Target, an HTH iclR-type domain-containing protein from Gammaproteobacteria (the sequence may be one domain of it): MIEDDDTHRLQQALAALQAACPELDPSAVVVLLATREYRATGRDKGINTALLAQQLGFEHAMVYRAATELETRGYISSTPVGGASPALRLMPL
Starting binder, a minibinder of 65 residues: QSKISSFFEKIIIVAIVFLAEKLKELIKQEKPTDKTFTEEIKYYARIILYIFPRNWRILRRKEKQ

The site on the target was largely a hydrophobic surface built from helices, with Leu10, Leu14, Val30, Ala34, Leu52 and Leu56 among its residues. Pro26 and Phe58 added further nonpolar surface, and Asp4, Asp6, Asp25, Glu37 and Arg43 brought charge to the site. The structures, and every gain, loss or tie described here, are computed estimates, not measurements.

The starting binder met this site with two helices. On its first helix, Phe7 lay against the target's Ala34, Glu37, Tyr38 and Thr41, while Phe8 reached Ile47, Leu51, Leu52 and Gln55. Lys10 formed a salt bridge with Asp6, and Phe18 and Leu19 covered the region around Pro26 and Val30. On the second helix, Tyr43 and Tyr44 hydrogen-bonded to Ser27 and Asp25 respectively, and Ile47 and Ile51 touched Phe58. Each trial below was compared with the running best, which at first was this starting binder.

Trial 1 combined the substitutions Leu19Phe, Tyr50Leu, Ile51Leu and Trp56Ile. The modelled interaction got stronger, and all four were carried forward. Leu19 had touched the target's Pro26, Val30 and Phe58; Phe19 kept the first two and exchanged Phe58 for Ser27. Leu50 met Phe58 where Tyr50 had met Gly57, and Leu51 added Leu56 to the Phe58 contact. Residue 56 had no steady target contact before or after. The larger nonpolar surface of Phe19 may have helped, but the four effects cannot be separated.

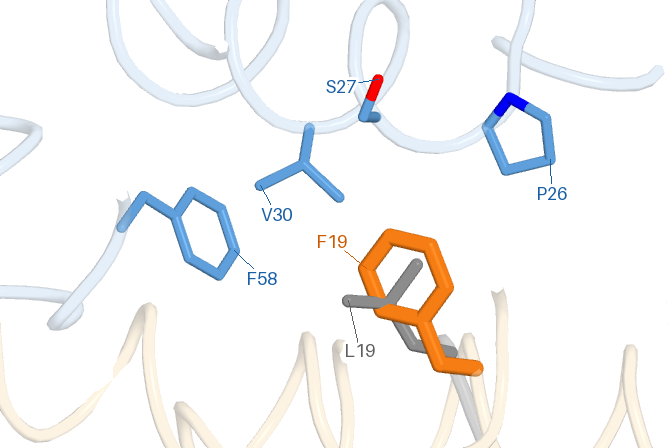
Close-up of Leu19Phe, with the old side chain gray, the new one orange and the target's Pro26, Ser27, Val30 and Phe58 blue. In every panel, a dashed line is a polar contact in that particular model; the discussion ignores those that don't recur across predictions.

Trial 2 paired Phe19Leu with Tyr44Asp on the running best. A predicted loss followed, and neither substitution was kept. Leu19 regained the target's Phe58 but gave up Ser27. Tyr44 had rested on Pro26, whereas Asp44 made no steady contact. Tyr43 also lost its hydrogen bonds to Asp25 and Ser27. A likely contribution is that a small, charged aspartate cannot replace tyrosine's aromatic surface beside a proline, though the share due to Phe19Leu is unknown.

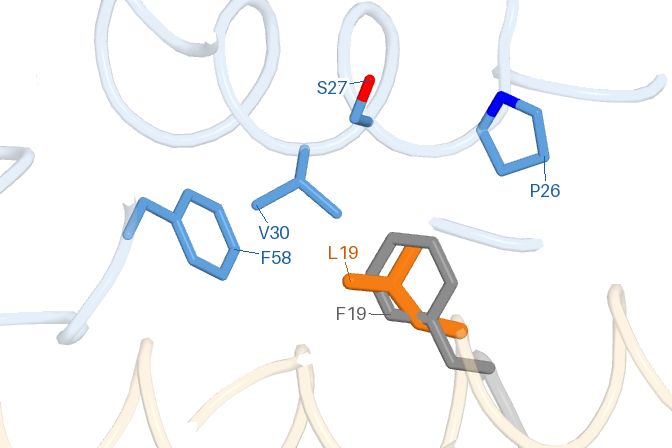
Close-up of Phe19Leu, with the target's Pro26, Ser27, Val30 and Phe58.

Trial 3 brought in Phe7Trp and Tyr43Gln. The pair weakened the modelled interaction, so the running best stayed as it was. Phe7 had lain against the target's Ala34, Glu37 and Tyr38; Trp7 kept Glu37, picked up Thr41 and lost the other two. Tyr43 had hydrogen-bonded to Asp25 and Ser27, while Gln43 made only marginal contact there. Tryptophan's bulk may have been hard to accommodate beside Ala34, but the loss of the tyrosine's hydrogen bonds is an equally open explanation.

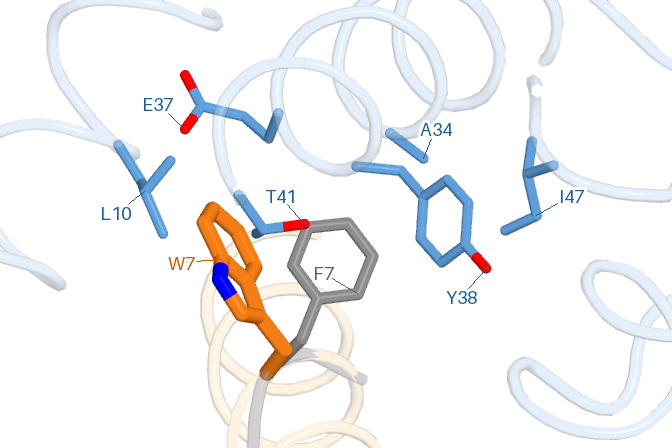
Close-up of Phe7Trp, with the target's Leu10, Ala34, Glu37, Tyr38, Thr41 and Ile47.

Trial 4 tested Ile4Gln together with Phe7Tyr. Here too the prediction was a loss, and both were dropped. Ile4 had touched the target's Tyr38, but Gln4 held no steady contact. Tyr7 retained all of Phe7's neighbors and its side chain added a hydrogen bond to the backbone of Ala34. That extra bond did not rescue the pair. One plausible reason is the replacement of a nonpolar side chain by a polar one at position 4.

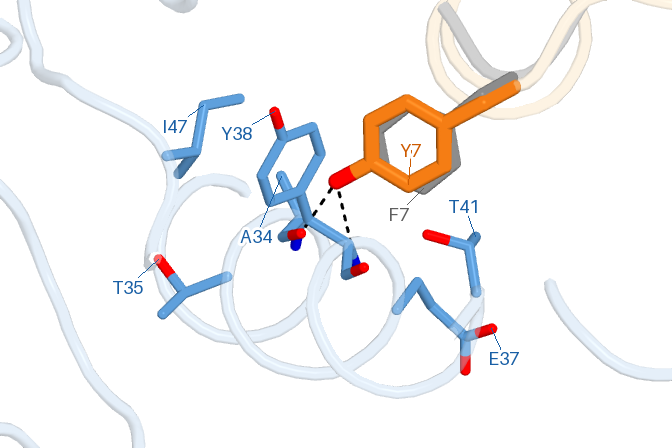
Close-up of Phe7Tyr, with the target's Ala34, Thr35, Glu37, Tyr38, Thr41 and Ile47.

Trial 5 made the substitutions Phe8Thr and Arg54Tyr. The predicted loss was large, and the running best was unchanged. Before the change, Phe8 sat among the target's Ile47, Leu51, Leu52 and Gln55, and the side chain of Arg54 hydrogen-bonded to the backbone of Gln54 and Gln55. Afterwards, neither new residue could be placed reliably by the model, so their contacts cannot be read. Threonine is smaller and more polar than phenylalanine, which probably suits a leucine-lined site poorly, but the trial does not isolate it.

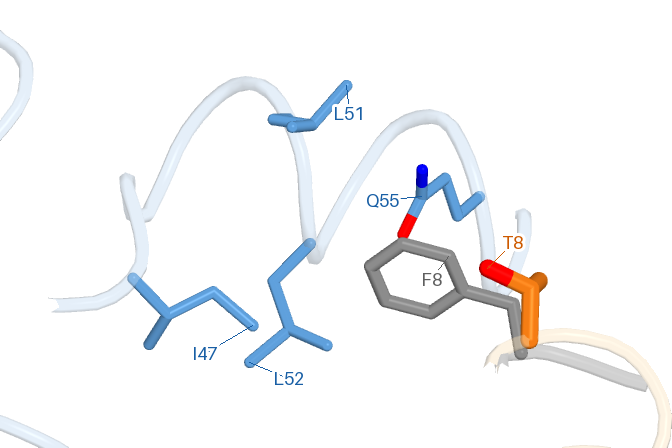
Close-up of Phe8Thr, with the target's Ile47, Leu51, Leu52 and Gln55.

Trial 6 joined Phe7Leu with Tyr43Ser. This gave a predicted gain, and the two became part of the running best. Leu7 kept only the target's Glu37 from the set that Phe7 had touched. Ser43 gave up the hydrogen bonds to Asp25 and Ser27 and rested on Pro26 instead. Elsewhere, the binder's Phe8 gained Ala34 and Leu56 while losing Leu51, and Ile11 gained Leu10. The smaller side chains may have let neighboring residues settle more closely, though which substitution mattered is unresolved.

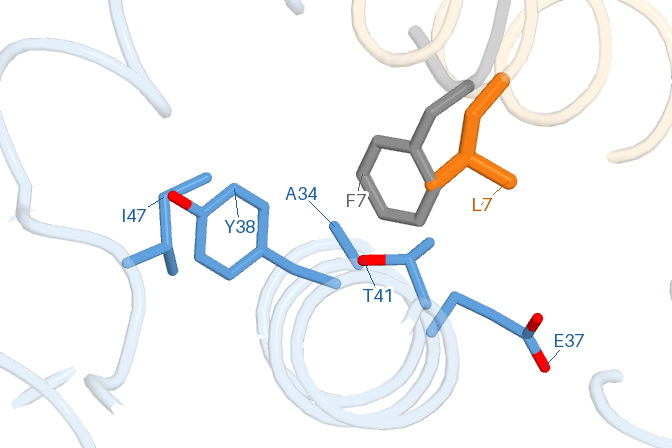
Close-up of Phe7Leu, with the target's Ala34, Glu37, Tyr38, Thr41 and Ile47.

Trial 7 introduced Ile16His and Thr36Lys, one on each helix. The modelled interaction got stronger again, and both were carried forward. Neither position had a steady target contact before or after the change. The only gain recorded at the interface was between the binder's Ile4 and the target's Thr41. The contacts do not explain the improvement.

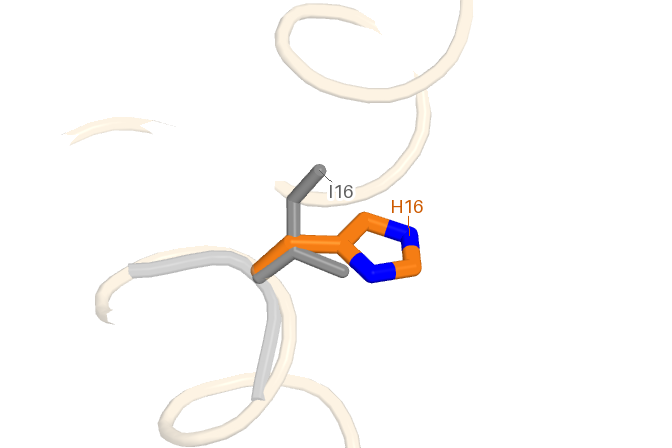
Close-up of Ile16His, where no target residue is close enough to be drawn.

Trial 8 changed two positions, Ile4Leu and Arg54Leu. The result was a predicted gain, and both leucines entered the running best. Leu4 kept the target's Tyr38 but let go of Thr41 and Arg43. Arg54 had used its side chain to hydrogen-bond to the backbone of Gln54 and Gln55; Leu54 instead lay against Gly57 and Phe58. An uncharged, nonpolar side chain plausibly suits the surface of Phe58 better, although the two substitutions were not tested apart.

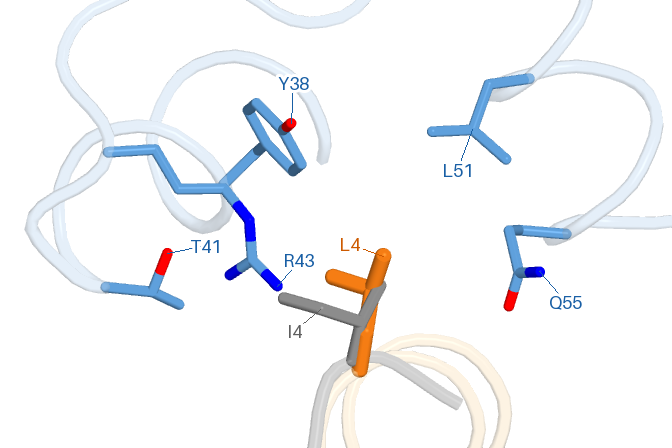
Close-up of Ile4Leu, with the target's Tyr38, Thr41, Arg43, Leu51 and Gln55.

Trial 9 reversed a charge with Lys3Glu and added one with Leu59Lys. The prediction was essentially level with the running best, which was retained. Neither residue had a steady contact with the target in either version. With both positions away from the contacts, a near-neutral result is unsurprising.

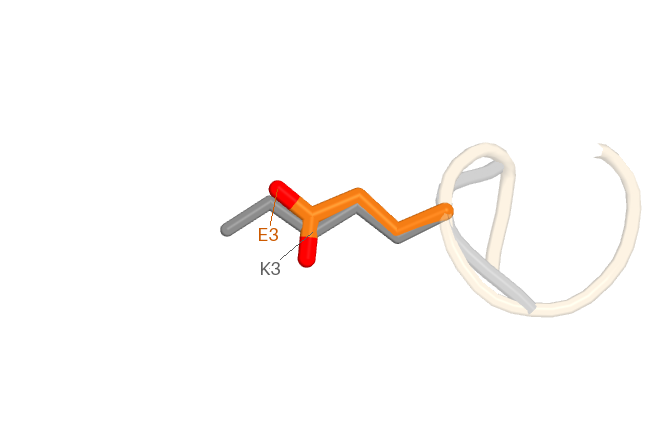
Close-up of Lys3Glu, where no target residue is close enough to be drawn.

Trial 10 combined Lys22Glu with Ile47Thr. The modelled interaction became much weaker, and neither was kept. Lys22 had been only marginally in contact with the target's Gln18, and Glu22 had no steady contact. Thr47 still touched Pro26 and Ser27, and its side chain gained a hydrogen bond to the backbone of Ser27. That bond evidently did not offset the rest of the change. Threonine's smaller nonpolar surface may be part of the cost, but the charge reversal at position 22 came with it.

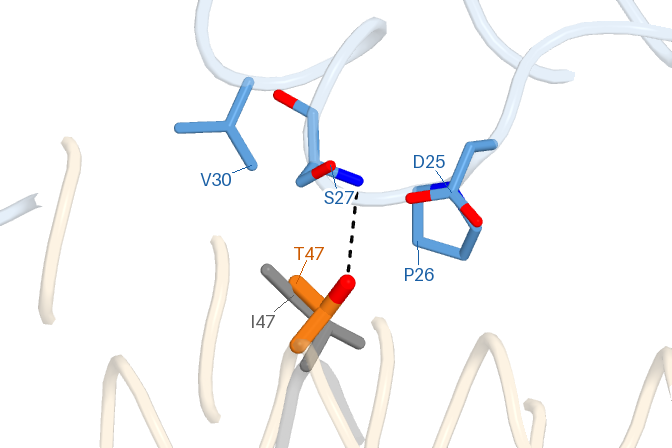
Close-up of Ile47Thr, with the target's Asp25, Pro26, Ser27 and Val30.

Trial 11 used Phe19Leu and Leu50Phe. A large predicted loss resulted, leaving the running best in place. Leu19 touched the same target residues as Phe19, Pro26 and Val30. At position 50, leucine had rested on Phe58 and Met62, but phenylalanine made only slight contact with Gly57. The larger aromatic ring may not have fitted where leucine did, though Phe19Leu could also have contributed.

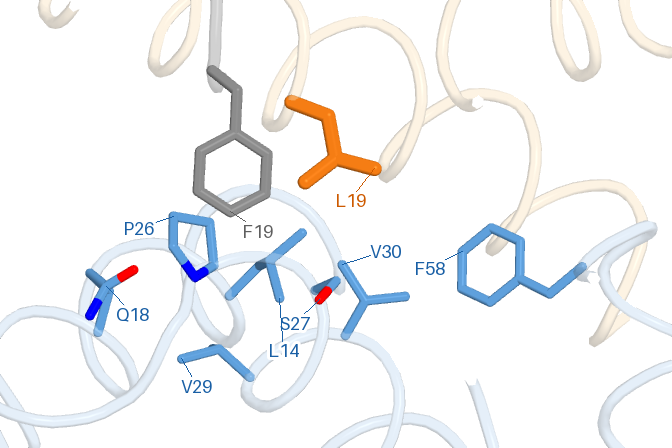
Close-up of Phe19Leu, with the target's Leu14, Gln18, Pro26, Ser27, Val29, Val30 and Phe58.

Trial 12 brought together Leu7Asp, Lys10Arg, Ile11Val and Phe19Thr. The set was predicted to be far weaker, and none of it was adopted. Asp7 left the target's Leu10 and Glu37 for Thr41 and a salt bridge with Arg43. Arg10 kept its salt bridge with Asp4 but lost the one with Asp6. Val11 no longer reached Leu10, and Thr19 had no steady contact where Phe19 had met Pro26 and Val30. Loss of nonpolar surface is a reasonable explanation, shared among several positions.

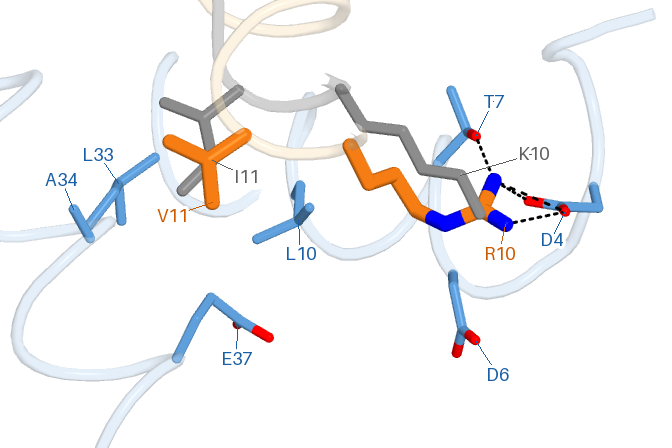
Close-up of Ile11Val and Lys10Arg, with the target's Asp4, Asp6, Thr7, Leu10, Leu33, Ala34 and Glu37.

Trial 13 made four substitutions on the first helix: Leu4Tyr, Ile11Val, Ile12Met and Phe18Tyr. Again the predicted loss was large, and the running best stood. Tyr4 kept the target's Tyr38 and added Arg43. Val11 gave up Ala34 and Glu37, and Met12 gave up Phe58 while keeping Leu56. Tyr18 retained all of Phe18's neighbors, Leu14, Ala15 and Gln18. The shorter valine may have cost some contact, but no single substitution can be blamed.

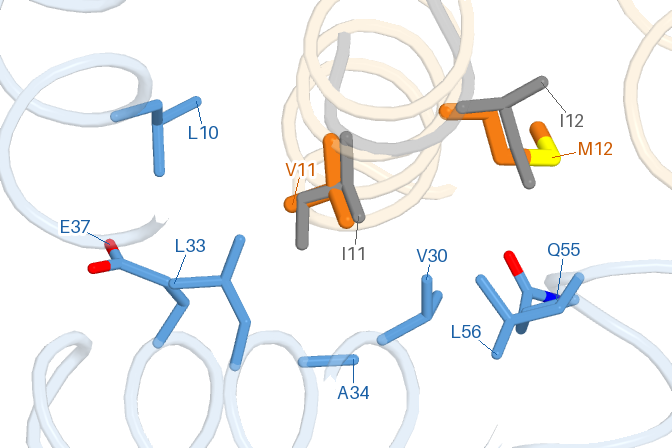
Close-up of Ile11Val and Ile12Met, with the target's Leu10, Val30, Leu33, Ala34, Glu37, Gln55 and Leu56.

Trial 14 trimmed several side chains with Phe8Leu, Val14Ala and Ala15Gly, and included Lys10Arg. The modelled interaction got much weaker, so nothing was carried forward. Leu8 kept the target's Leu52, Gln55 and Leu56 but lost Ala34, Tyr38 and Ile47. Arg10 held Asp6 without the salt bridge to Asp4, and Ala14 lost Thr7. Gly15 kept only a slight contact with Leu14. Reduced nonpolar surface probably contributed, in proportions this trial cannot reveal.

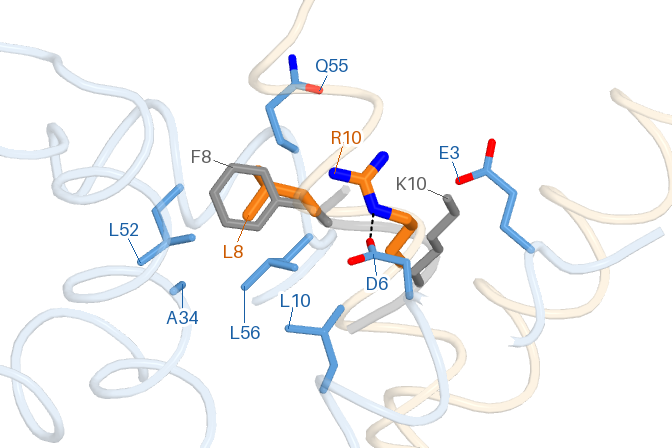
Close-up of Phe8Leu and Lys10Arg, with the target's Glu3, Asp6, Leu10, Ala34, Leu52, Gln55 and Leu56.

Trial 15 set Leu7Met, Lys22Glu, Tyr44Leu and Leu54Ala against the running best. It came out as a predicted loss, and all four were set aside. Met7 exchanged the target's Leu10 for Tyr38 while keeping Glu37, and Glu22 gained a hydrogen bond to Gln18. Leu44 had only a faint contact with Pro26, where Tyr44 had rested firmly. Ala54 lost Gly57 and Phe58, leaving a slight touch on Leu56. Alanine's small side chain offers less nonpolar surface, a likely but unisolated part of the loss.

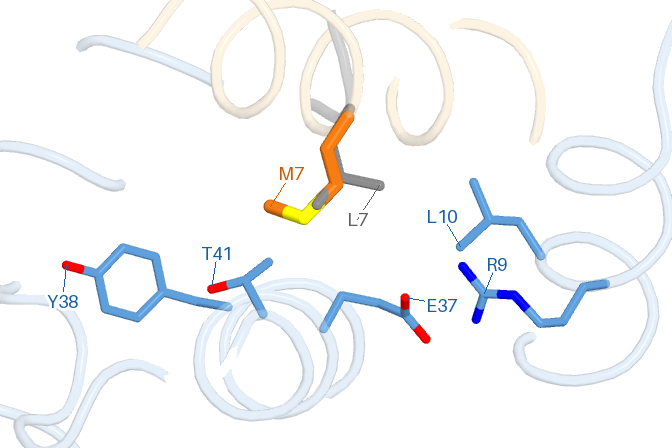
Close-up of Leu7Met, with the target's Arg9, Leu10, Glu37, Tyr38 and Thr41.

Trial 16 placed a charge on the first helix with Phe8Glu, alongside Phe19Leu. The predicted interaction was far weaker, and the running best was kept. Glu8 held the target's Tyr38 and formed a salt bridge with Arg43, but lost Ala34, Ile47, Leu52, Gln55 and Leu56. Leu19 kept Pro26 and Val30 and added Phe58. The binder also shifted on the target, so other contacts changed with it. A charged side chain is probably a poor substitute for phenylalanine among these mostly nonpolar residues, even with a salt bridge.

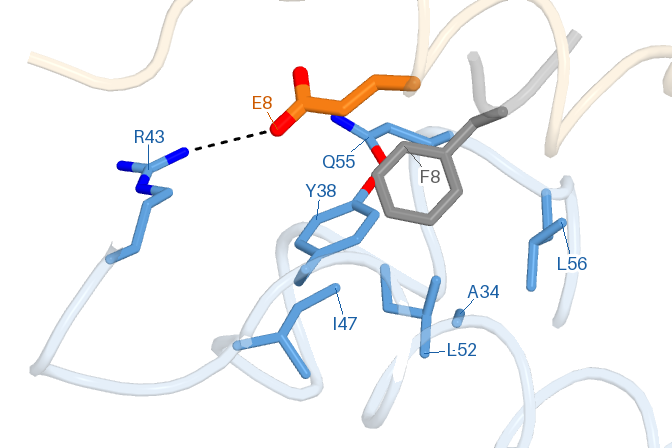
Close-up of Phe8Glu, with the target's Ala34, Tyr38, Arg43, Ile47, Leu52, Gln55 and Leu56.

Trial 17 paired Phe8Asn with Ser43Trp. Another large predicted loss followed, and neither was adopted. Asn8 hydrogen-bonded to the target's Gln55 and still touched Leu56, but lost Ala34, Tyr38, Ile47 and Leu52. Trp43 kept Pro26 and added Leu24 and Asp25. Those added contacts did not compensate. The polar asparagine likely fitted the nonpolar surroundings poorly, although the tryptophan's own effect remains unknown.

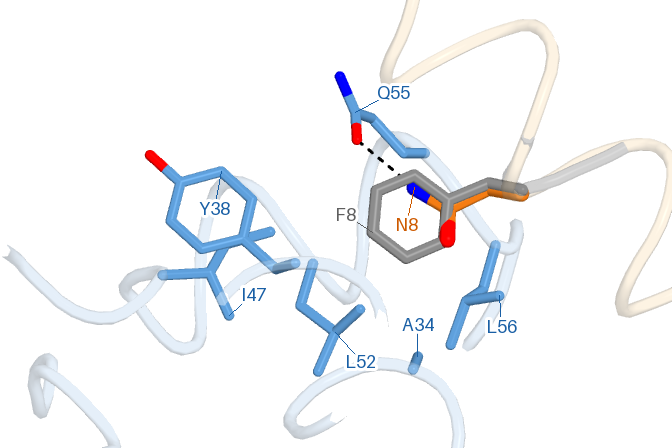
Close-up of Phe8Asn, with the target's Ala34, Tyr38, Ile47, Leu52, Gln55 and Leu56.

The overall best was the binder formed in trial 8, predicted to interact far more strongly than the starting one: QSKLSSLFEKIIIVAHVFFAEKLKELIKQEKPTDKKFTEEIKSYARIILLLFPLNIRILRRKEKQ

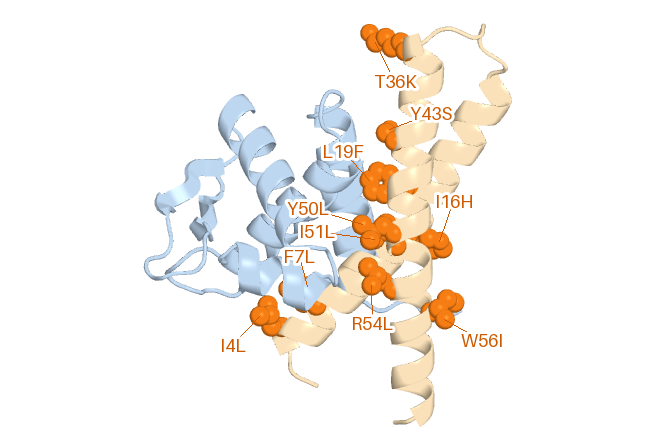
The whole final complex, with the target pale blue, the binder pale orange and the side chains that differ from the start shown as orange spheres.

The predictions favor a binder whose first helix presents a nonpolar face to this target, with phenylalanine at position 8 as its center. There it met the target's Ala34, Tyr38, Ile47, Leu52, Gln55 and Leu56. Threonine, leucine, glutamate and asparagine all came with large predicted losses, always alongside other substitutions. New polar bonds did not make up for the missing aromatic surface.

Around that center, leucine was the favored choice at binder positions 4 and 7, and isoleucine was retained at 11 and 12. Phenylalanine at 19, against the target's Pro26 and Val30, belonged to the first improvement, and no set that replaced it did better. Lysine at 10 suits the acidic Asp4 and Asp6; arginine appeared only in losing sets, so its own effect is uncertain.

On the second helix, the predictions favor leucine at 50, 51 and 54 near the target's Phe58, and isoleucine at 47 beside Pro26 and Ser27. Tyrosine at 44 is worth keeping against Pro26, since both aspartate and leucine there accompanied losses. Serine at 43 was part of a gain, whereas glutamine and tryptophan were not.

What to avoid, on this evidence, is polar or charged replacement at position 8, and trimming the nonpolar contacts elsewhere in the hope that a new hydrogen bond or salt bridge will pay for it. Glutamate at 22 also came only with losses, but never alone. Positions 16 and 36 are a reminder that a predicted gain can arise without any direct contact to explain it.